# A nanobody at the strand and helices of ATP phosphoribosyltransferase

The starting design was a 117-residue nanobody, modelled along an exposed strand of bacterial ATP phosphoribosyltransferase and reaching a helix on either side. All structures and binding changes described here came from computation, with no laboratory measurement.

Target sequence: MEIMYLRNSDIPQYLEDGVVDIAIVGENLLLEKQKNIEIIQKLGFSKCRVSLAIPKEIETDDIGYFQGKRIATSYPNTLNSFLLKNKISADIHVISGSVEIAPNIGLADGICDIVSSGSTLFKNGLRETITILKSEAVLAKTPLLSNDKQSILEKFLFRIQSVLRAKKF

Starting nanobody: QVQLAESGGGLVQPGGSLRLSCSASGGIDDIYWMGWYRQAPGKQRELVASIRDGGFDVTNYADSVKGRFTISRDNVEKRVYLEMNNLKPEDTAVYYCNANDDGTSYWGQGTQVTVSS

This is the structural model for those sequences.
């Protein structure tokens, strides 16, 4: 077994290409990167959510609020998938950082961002309105895994599953 | 224990369509990730499409089938489908339904798809 230290954002591509055999990766990243890889198991940690947030003064939780609105995000593929499913037409503004400030400086009407505690939203005068995706760490696998490595992986998975089951008690 | 069964394979002319079905008995609602693999004679098994639960159906495709194949799930019928349109001779293979349930991988017996003029 060899461990590689990689940027989180590169892991889905490396799994799809078979450069990495298995990895621990967030569900939200897998959705955003849209890579064709196998997901083996949820791991129960690194829980978060991808949510829509709006200025706290706006008192609706109706998804229809977003029709015709500008939404800033670092997760354009995730947001677009949600909007299409719900038949909402909105302008997606891709921002690579500090998405939370966009409504306050007039760049957007709301945001789509990762939320854990909600403190960053609160500090920026925003409130969470709709959860798009709940996310946790998962064990993912290349679809290109050789038979020799598959046998090794099965032994490794047995150990991981034993730990996860013990923690559920 | 999950048991998978495929159906819908057959012989079709180039440009034709087929719909594969995969049924899972015993706990499909607990299955997080399902996929379709294919294997042509003398080639490695290839993941062609996958579907998972992300609060909505999250799908992915191999580049070779994007725009032609559609994977979907019917939770009432407990089935996963692969709609295959504009089929090409290169799509000829045995197609396998695959599921991962709590780290255990399950495979169907496979269904033959043959695209020939």
């Amino acid at each position: 077994m060899e461990i590689m230290y990689l940027r989180n954002s590169d892991i889905p591509q490396y799994l799809e290409d078979g450069v990495v055999d298995i990895a621990i990766v967030g569900e939200n990243l897998l959705l955003e990167k849209q890579k064709n890889i196998e997901i083996i198991q949820k791991l129960g940690f690194s829980k978060c959510r991808v949510s829509l947030a709006i200025p706290k003064e706006i008192e609706t939780d109706d998804i229809g609020y977003f029709q015709g609105k500008r939404i800033a995000t670092s997760y354009p593929n995730t947001l677009n998938s949600f909007l299409l499913k719900n038949k909402i037409s909105a302008d997606i503004h891709v921002i690579s950082g500090s998405v939370e400030i966009a409504p306050n400086i007039g760049l957007a009407d709301g945001i789509c961002d990762i939320v854990s505690s909600g403190s960053t939203l609160f500090k920026n005068g925003l409130r969470e309105t709709i959860t798009i995706l709940k996310s946790e760490a998962v064990l993912a696998k290349t679809p290109l895994l050789s038979n020799d490595k598959q046998s090794i992986l099965e032994k490794f998975l047995f150990r991981i599953q034993s730990v996860l089951r013990a923690k559920k008690f | 224990q999950v048991q998978l069964a495929e159906s819908g394979g057959g012989l079709v002319q180039p440009g034709g369509s087929l719909r594969l079905s995969c049924s899972a008995s015993g706990g499909i609602d607990d299955i997080y990730w399902m996929g379709w693999y294919r294997q042509a004679p003398g080639k490695q098994r290839e993941l062609v499409a996958s579907i998972r639960d992300g609060g909505f159906d999250v799908t992915n495709y191999a580049d070779s089938v994007k725009g032609r194949f559609t994977i979907s799930r019917d939770n009432v019928e407990k089935r996963v489908y692969l709609e295959m349109n504009n089929l090409k001779p290169e799509d000829t293979a045995v197609y396998y339904c695959n599921a991962n349930d709590d780290g255990t991988s399950y495979w169907g017996q496979g269904t033959q798809v043959t695209v020939s003029s």

Numbering runs sequentially along each chain and follows no antibody scheme. The binder's Tyr32, Trp33, Tyr37 and Asn100 lined the target strand from Glu38 to Lys42, while its framework Leu47 and Asn60 met the preceding loop. CDR2 faced the target helix bearing Glu27 and Leu31, and CDR3 reached the helix bearing Gln161 and Arg165. Each round edited the parent sequence, meaning the best design up to that point.

## The CDRs along the target strand

Round 1 made the CDR2 edit Ser50Phe, at a serine that only grazed target Asn36 and Ile37. With phenylalanine there, predicted affinity fell sharply. No reliable binding pose emerged, perhaps because a rigid ring could not fit so close to the target loop.

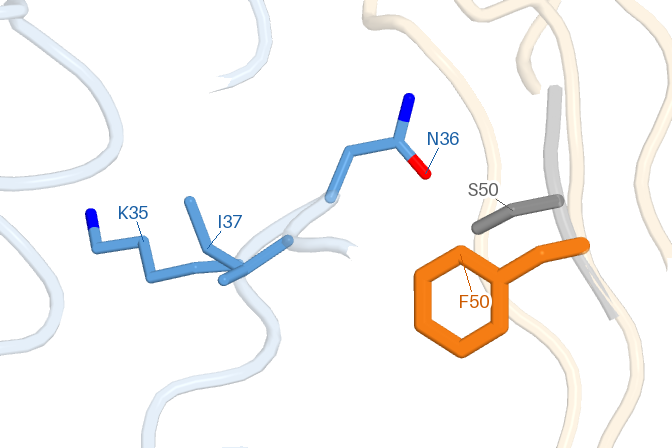
Ser50Phe near target Lys35, Asn36 and Ile37, with the old side chain gray, the new one orange and target residues blue. These views use one predicted model apiece and draw its polar contacts as dashes; a bond that most other predictions lack is treated as absent in the text.

Round 2 tried Ser50Phe + Val58Tyr, also replacing a CDR2 valine that rested on target Leu31. The modelled interaction lost much of the parent's strength and had no dependable pose. Since Ser50Phe had done the same alone, this said little about the tyrosine.

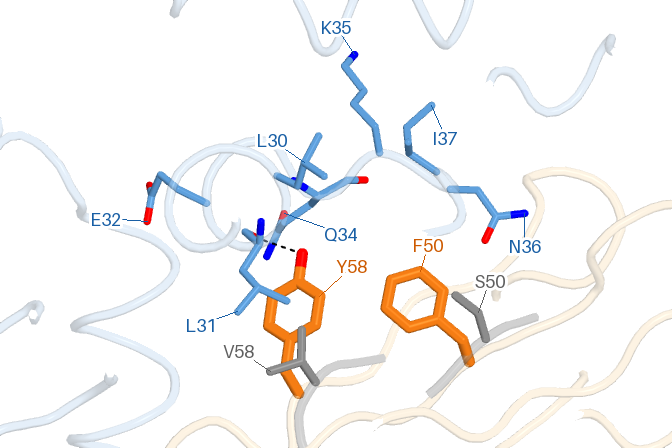
Ser50Phe + Val58Tyr beside target Leu31, Gln34, Asn36 and Ile37.

Round 3 combined Tyr32Ser + Asp102Ala. Binder Tyr32 had hydrogen-bonded to target Glu27 and leaned on Ile39 and Lys42. Binder Asp102 had a salt bridge to target Arg165 and hydrogen bonds to Gln41 and, through its own backbone, Gln161. Judged against the parent, the predicted hold was far looser. The placement was uncertain, and either shortened side chain could have been responsible.

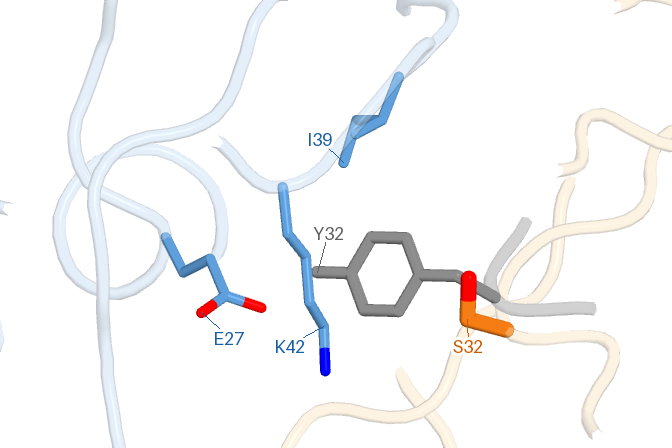
Tyr32Ser, overlaid on the parent's pose, near target Glu27, Ile39 and Lys42.

Round 4 tested Arg52Ser + Asn100Asp. Binder Arg52 had formed a salt bridge and a hydrogen bond with target Glu27 and touched Ile39. Binder Asn100 had hydrogen-bonded to target Glu38 and the Ile39 backbone. This variant was predicted to bind much less tightly, with no trustworthy pose. Removing a positive charge near one glutamate and adding a negative charge near another were both plausible costs.

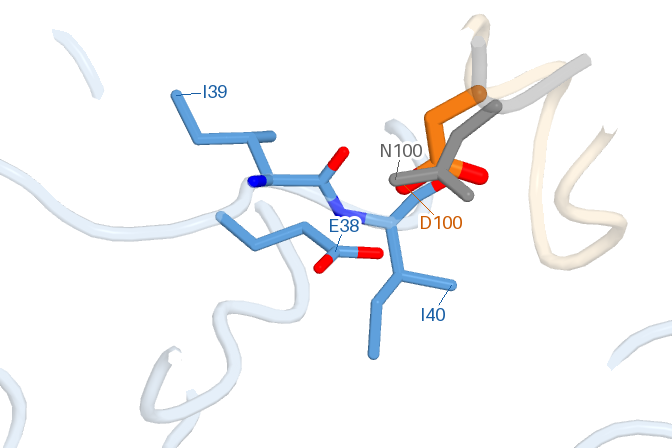
Asn100Asp, overlaid on the parent's pose, beside target Glu38, Ile39 and Ile40.

Round 5 introduced Gly54Asn + Asp102Tyr, replacing a glycine that brushed target Ile132 and Leu133 and the aspartate paired with target Arg165. Computed affinity dropped steeply, and the complex could not be placed with confidence. The missing charge pair was a candidate cause, although the asparagine was not tested separately.

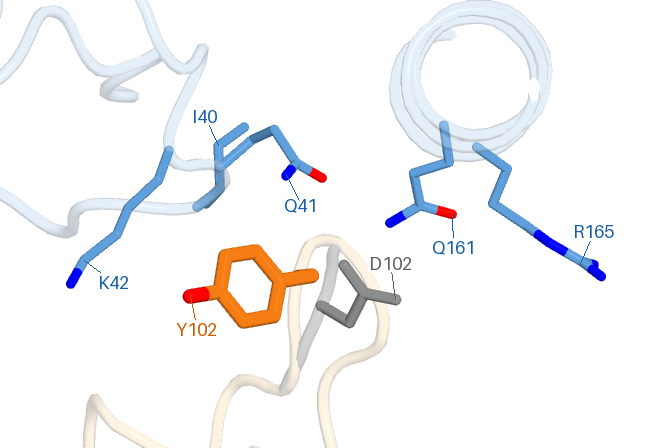
Asp102Tyr near target Gln41, Gln161 and Arg165.

## The flanking helices and their neighbors

Round 6 made Arg52Tyr + Gly103Trp. The arginine had been paired with target Glu27, and the glycine had offered only a backbone hydrogen bond to target Gln161. The predicted interaction gained strength, and this variant became the parent sequence.

Binder Tyr52 hydrogen-bonded to target Glu27 and lay against Leu31, Ile39 and Lys42. Binder Trp103 hydrogen-bonded to target Gln41 and nestled among Leu43, Leu157, Ile160, Gln161 and Leu164. Meanwhile, binder Tyr32 let go of target Glu27 and Ile39, and Asp102 lost its bond to Gln41. Both new rings covered hydrophobic surface while making polar contacts, which probably helped, but the gain belonged to the pair.

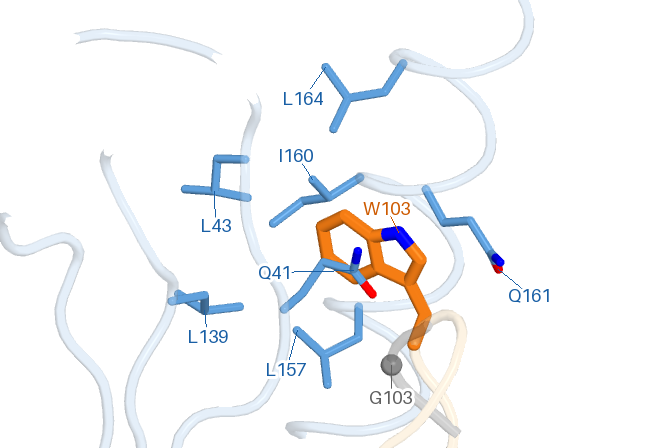
Gly103Trp among target Gln41, Leu43, Leu157, Ile160 and Leu164.

Round 7 tried Val58Tyr alone, at the binder valine touching target Leu31. The modelled hold was far looser than the new parent's. No convincing pose was found, so the contacts offered no explanation.

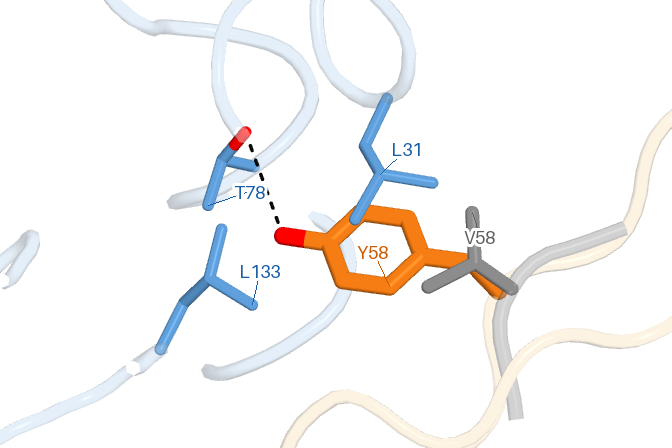
Val58Tyr near target Leu31, Thr78 and Leu133.

Round 8 made Asp102Leu, where the aspartate's remaining contact was its salt bridge to target Arg165. The variant was expected to bind far less tightly and lacked a reliable pose. Leucine is close to aspartate in size but uncharged, so this single edit suggested that the carboxylate mattered.

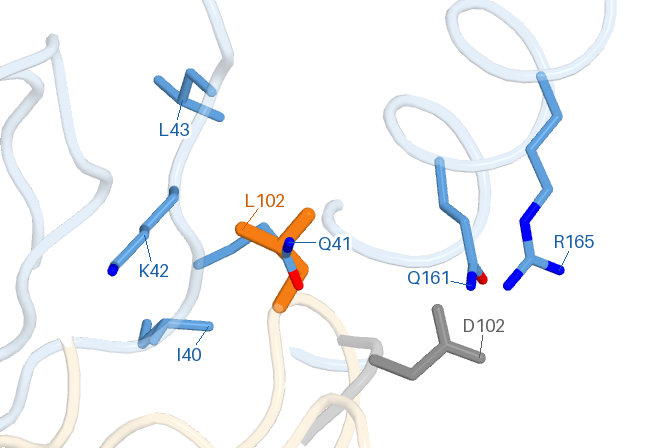
Asp102Leu, overlaid on the parent's pose, near target Gln41, Gln161 and Arg165.

Round 9 combined Tyr32Asp + Asp102Glu. Binder Tyr32 now hydrogen-bonded to target Gln41 and the Ile40 backbone and rested on Ile40 and Lys42, while Asp102 still met Arg165. Predicted affinity fell a long way, leaving no credible pose. Glutamate preserved the charge, so its extra length may have been unsuitable, or the new acid at binder position 32 may have been at fault.

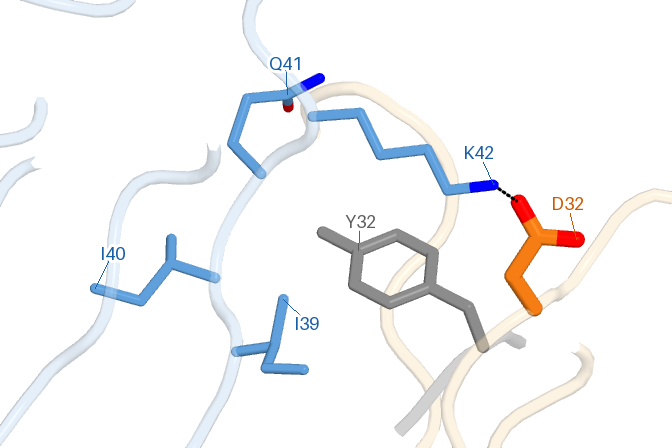
Tyr32Asp beside the target strand from Ile39 to Lys42.

Round 10 tested Tyr52Met, replacing the ring that hydrogen-bonded to target Glu27 and touched Leu31, Ile39 and Lys42. The computed interaction was much weaker than the parent's, and its geometry was uncertain. Methionine is hydrophobic but cannot donate a side-chain hydrogen bond, whereas arginine and tyrosine had both reached Glu27. The site seemed to want a donor with enough reach.

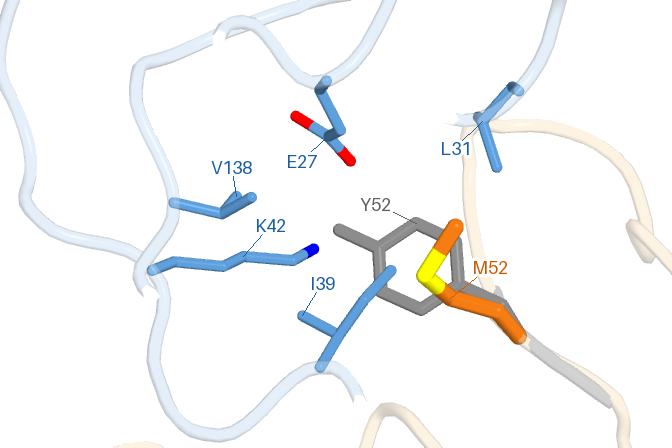
Tyr52Met, overlaid on the parent's pose, near target Glu27, Leu31, Ile39 and Lys42.

Round 11 made Asn100Arg. The asparagine had hydrogen-bonded to target Glu38 and the Ile39 backbone and touched Ile40. Against the parent, the predicted hold was looser. Arginine gained a salt bridge to Glu38 and kept the Ile39 bond, and binder residues 102 and 103 added backbone bonds. However, binder Trp33 lost its hydrogen bond to target Ile37, and binder Tyr37 and Leu47 lost contact with target Pro143 and Ile37, respectively. The long side chain probably disturbed its neighbors more than the charge pair could repay.

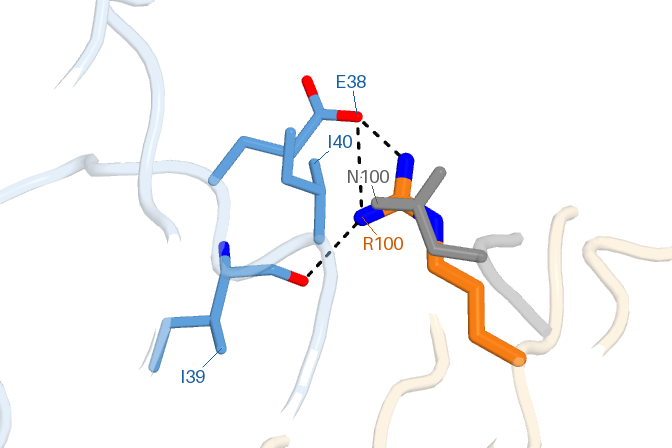
Asn100Arg beside target Glu38, Ile39 and Ile40.

## The CDR2 tip, CDR1 and CDR3

Round 12 tried Gly54Ala, at a glycine lying just within reach of target Glu27 and Leu133. The variant was predicted to bind more tightly and became the parent sequence. Alanine only skimmed target Glu27, Leu31 and Leu133, but the backbone of binder Asp53 gained a hydrogen bond to target Lys42. Alanine is less flexible than glycine and may have steadied the loop.

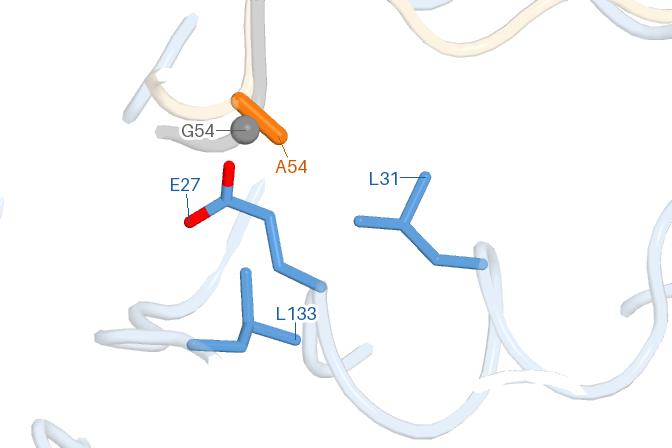
Gly54Ala near target Glu27, Leu31 and Leu133.

Round 13 combined Asp30Asn + Trp103Gly. Binder Asp30 had no lasting target contact, while Trp103 bonded to target Gln41 and filled the hydrophobic patch around Leu157, Ile160 and Leu164. Predicted affinity held about level, and the parent was retained.

Asn30 also stayed clear of the target. Gly103 made a backbone-to-backbone hydrogen bond with target Ile40, binder Asp102 regained target Gln41, and binder Phe56 touched target Lys85, although binder residues 32, 52 and 53 each lost a contact. The new contacts may have compensated for the missing ring, which cautioned against crediting round 6 to tryptophan alone.

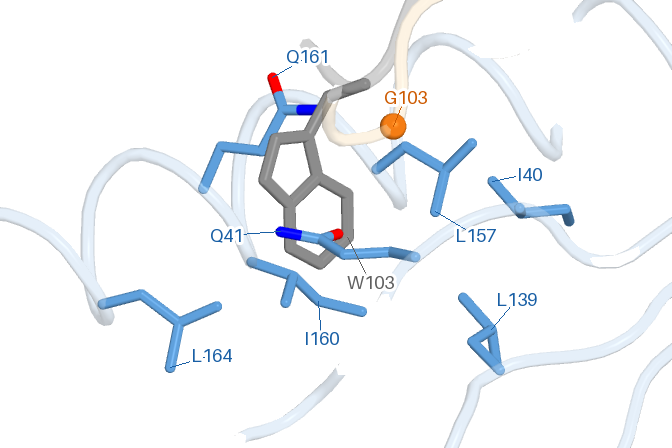
Trp103Gly near target Ile40, Gln41, Leu157, Ile160 and Leu164.

Round 14 made Tyr32Ser + Ala54Leu. The tyrosine had lain along target Ile40, Gln41 and Lys42, hydrogen-bonding to the first two, and the alanine had only skimmed the surface near target Glu27. The modelled interaction gained strength, and both edits passed into the parent sequence.

Binder Leu54 settled against target Glu27 and Trp33 gained contact with Ile37. Ser32 scarcely reached target Lys42, which also lost its contacts with binder Tyr52 and Asp53. Closer packing at the CDR2 tip may have helped, but neither edit was isolated. Tyr32 was dispensable here, making Asp102Ala the likelier problem in round 3.

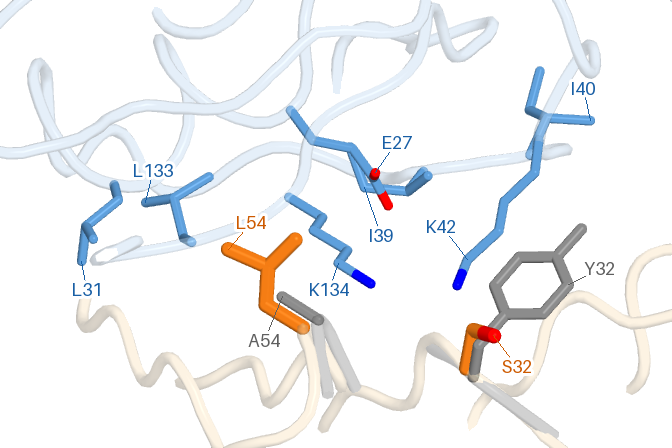
Tyr32Ser + Ala54Leu near target Glu27, Leu31, Ile40 and Lys42.

Round 15 tested Ser50Asn + Asp102Phe. Binder Ser50 by now hydrogen-bonded to target Asn36, and Asp102 retained its salt bridge to Arg165. The predicted hold was far looser than the parent's, with no well-defined pose. Losing the aspartate could have sufficed, so the effect of asparagine remained unknown.

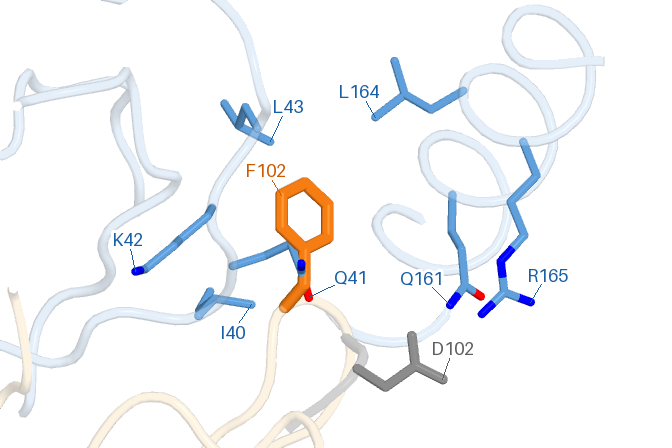
Asp102Phe, overlaid on the parent's pose, near target Gln41, Gln161 and Arg165.

## Binder positions 58 and 103 at the two helices

Round 16 combined Val58Tyr + Asp101Leu. The valine sat on target Leu31, and the aspartate had no persistent target contact. The variant was predicted to bind about as tightly as the parent and was not carried forward.

Leu101 found no steady partner. Tyr58 touched target Leu31 and Gln34 and hydrogen-bonded to the backbones of Leu30 and Gln34. Binder residues 53, 54 and 102 added contacts, but Trp33, Ser50 and Asn60 lost some with the target loop, apparently an even trade. The contrast with round 7 suggested that tolerance for this tyrosine depended on the surrounding sequence.

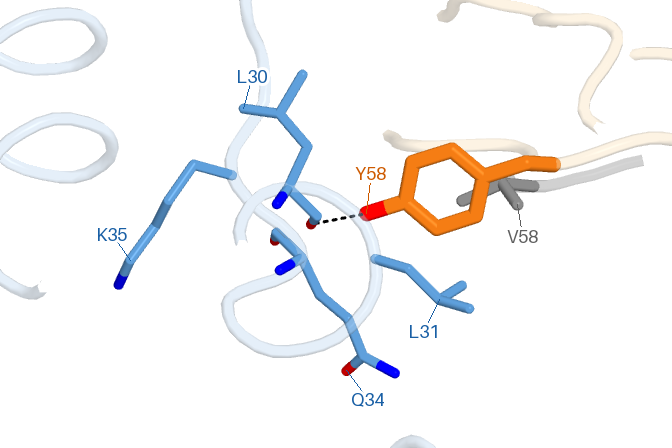
Val58Tyr beside target Leu30, Leu31, Gln34 and Lys35.

Round 17 made Trp103Tyr, replacing the ring held between target Gln41, Leu43 and the Leu157 to Leu164 helix. Computed affinity was essentially unchanged, so the parent stayed. Tyrosine kept the backbone bond to target Gln41 and packed against Leu139, Leu157, Ile160 and Leu164. It lost the side-chain bond to Gln41, while binder Asp102 and Thr104 added bonds to target Gln41 and Gln161, respectively. This patch appeared to accept several arrangements.

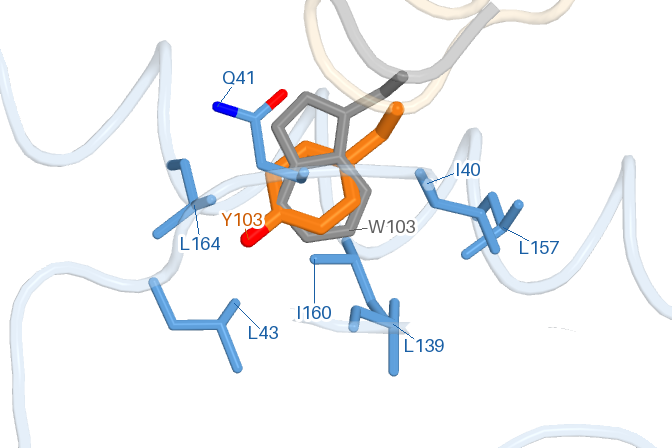
Trp103Tyr among target Gln41, Leu157, Ile160 and Leu164.

Round 18 tried Ile31Pro + Val58Tyr. Binder Ile31 had no stable target contact, and Val58 rested on target Leu31. The modelled interaction kept roughly the parent's strength, and the edits were not adopted. Pro31 stayed off the target, while Tyr58 touched target Leu31 and bonded to the Leu30 backbone. As in round 16, gains at binder residues 53 and 54 seemed to be offset by losses along the target loop.

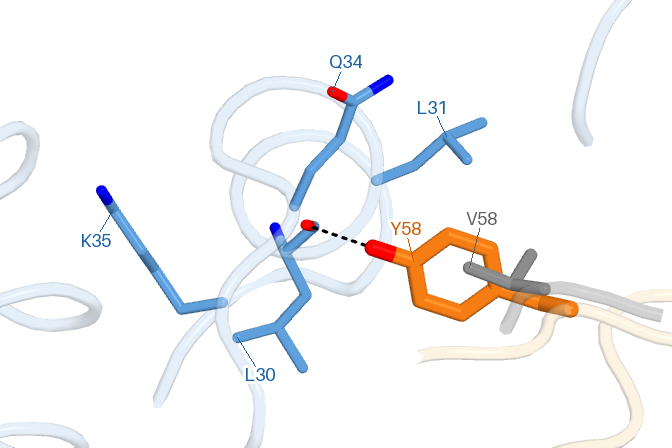
Val58Tyr near target Leu30, Leu31 and Gln34.

## What the target wants from a binder

The best design was the round 14 variant, which differed from the start by Tyr32Ser + Arg52Tyr + Gly54Leu + Gly103Trp. It had a confidently modelled interface and was predicted to bind far better than the starting nanobody.

Final sequence: QVQLAESGGGLVQPGGSLRLSCSASGGIDDISWMGWYRQAPGKQRELVASIYDLGFDVTNYADSVKGRFTISRDNVEKRVYLEMNNLKPEDTAVYYCNANDDWTSYWGQGTQVTVSS

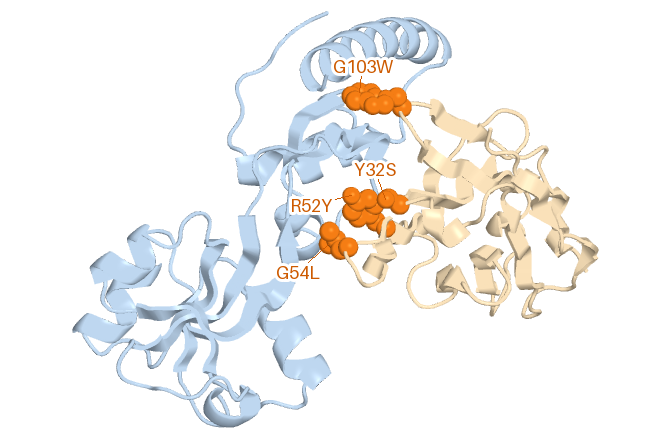
The final complex, with the target pale blue, the binder pale orange and side chains that differ from the start as orange spheres.

The predictions favored aspartate at binder position 102, facing target Arg165. Every variant that replaced it fared far worse, although only leucine was tested alone. At binder position 52 they favored tyrosine, which could donate a hydrogen bond to target Glu27 while covering nearby hydrophobic residues. Along the target strand and loop they favored compact polar side chains, Asn100 and Ser50. Binder Trp33, Tyr37, Leu47 and Asn60 supported that stretch throughout but were never edited.

At binder position 54, alanine was preferred to glycine, and leucine did better still when paired with Ser32. Position 103 was permissive: tryptophan and tyrosine both covered the target's hydrophobic patch, and even glycine held level alongside Asp30Asn. Valine was the safer choice at position 58, where tyrosine never brought a predicted gain.

The predictions argued against phenylalanine at binder position 50, methionine at 52, arginine at 100 and removing the aspartate at 102. They also gave no reward for new contacts that came at the expense of existing ones along the target's Gln34 to Ile37 loop.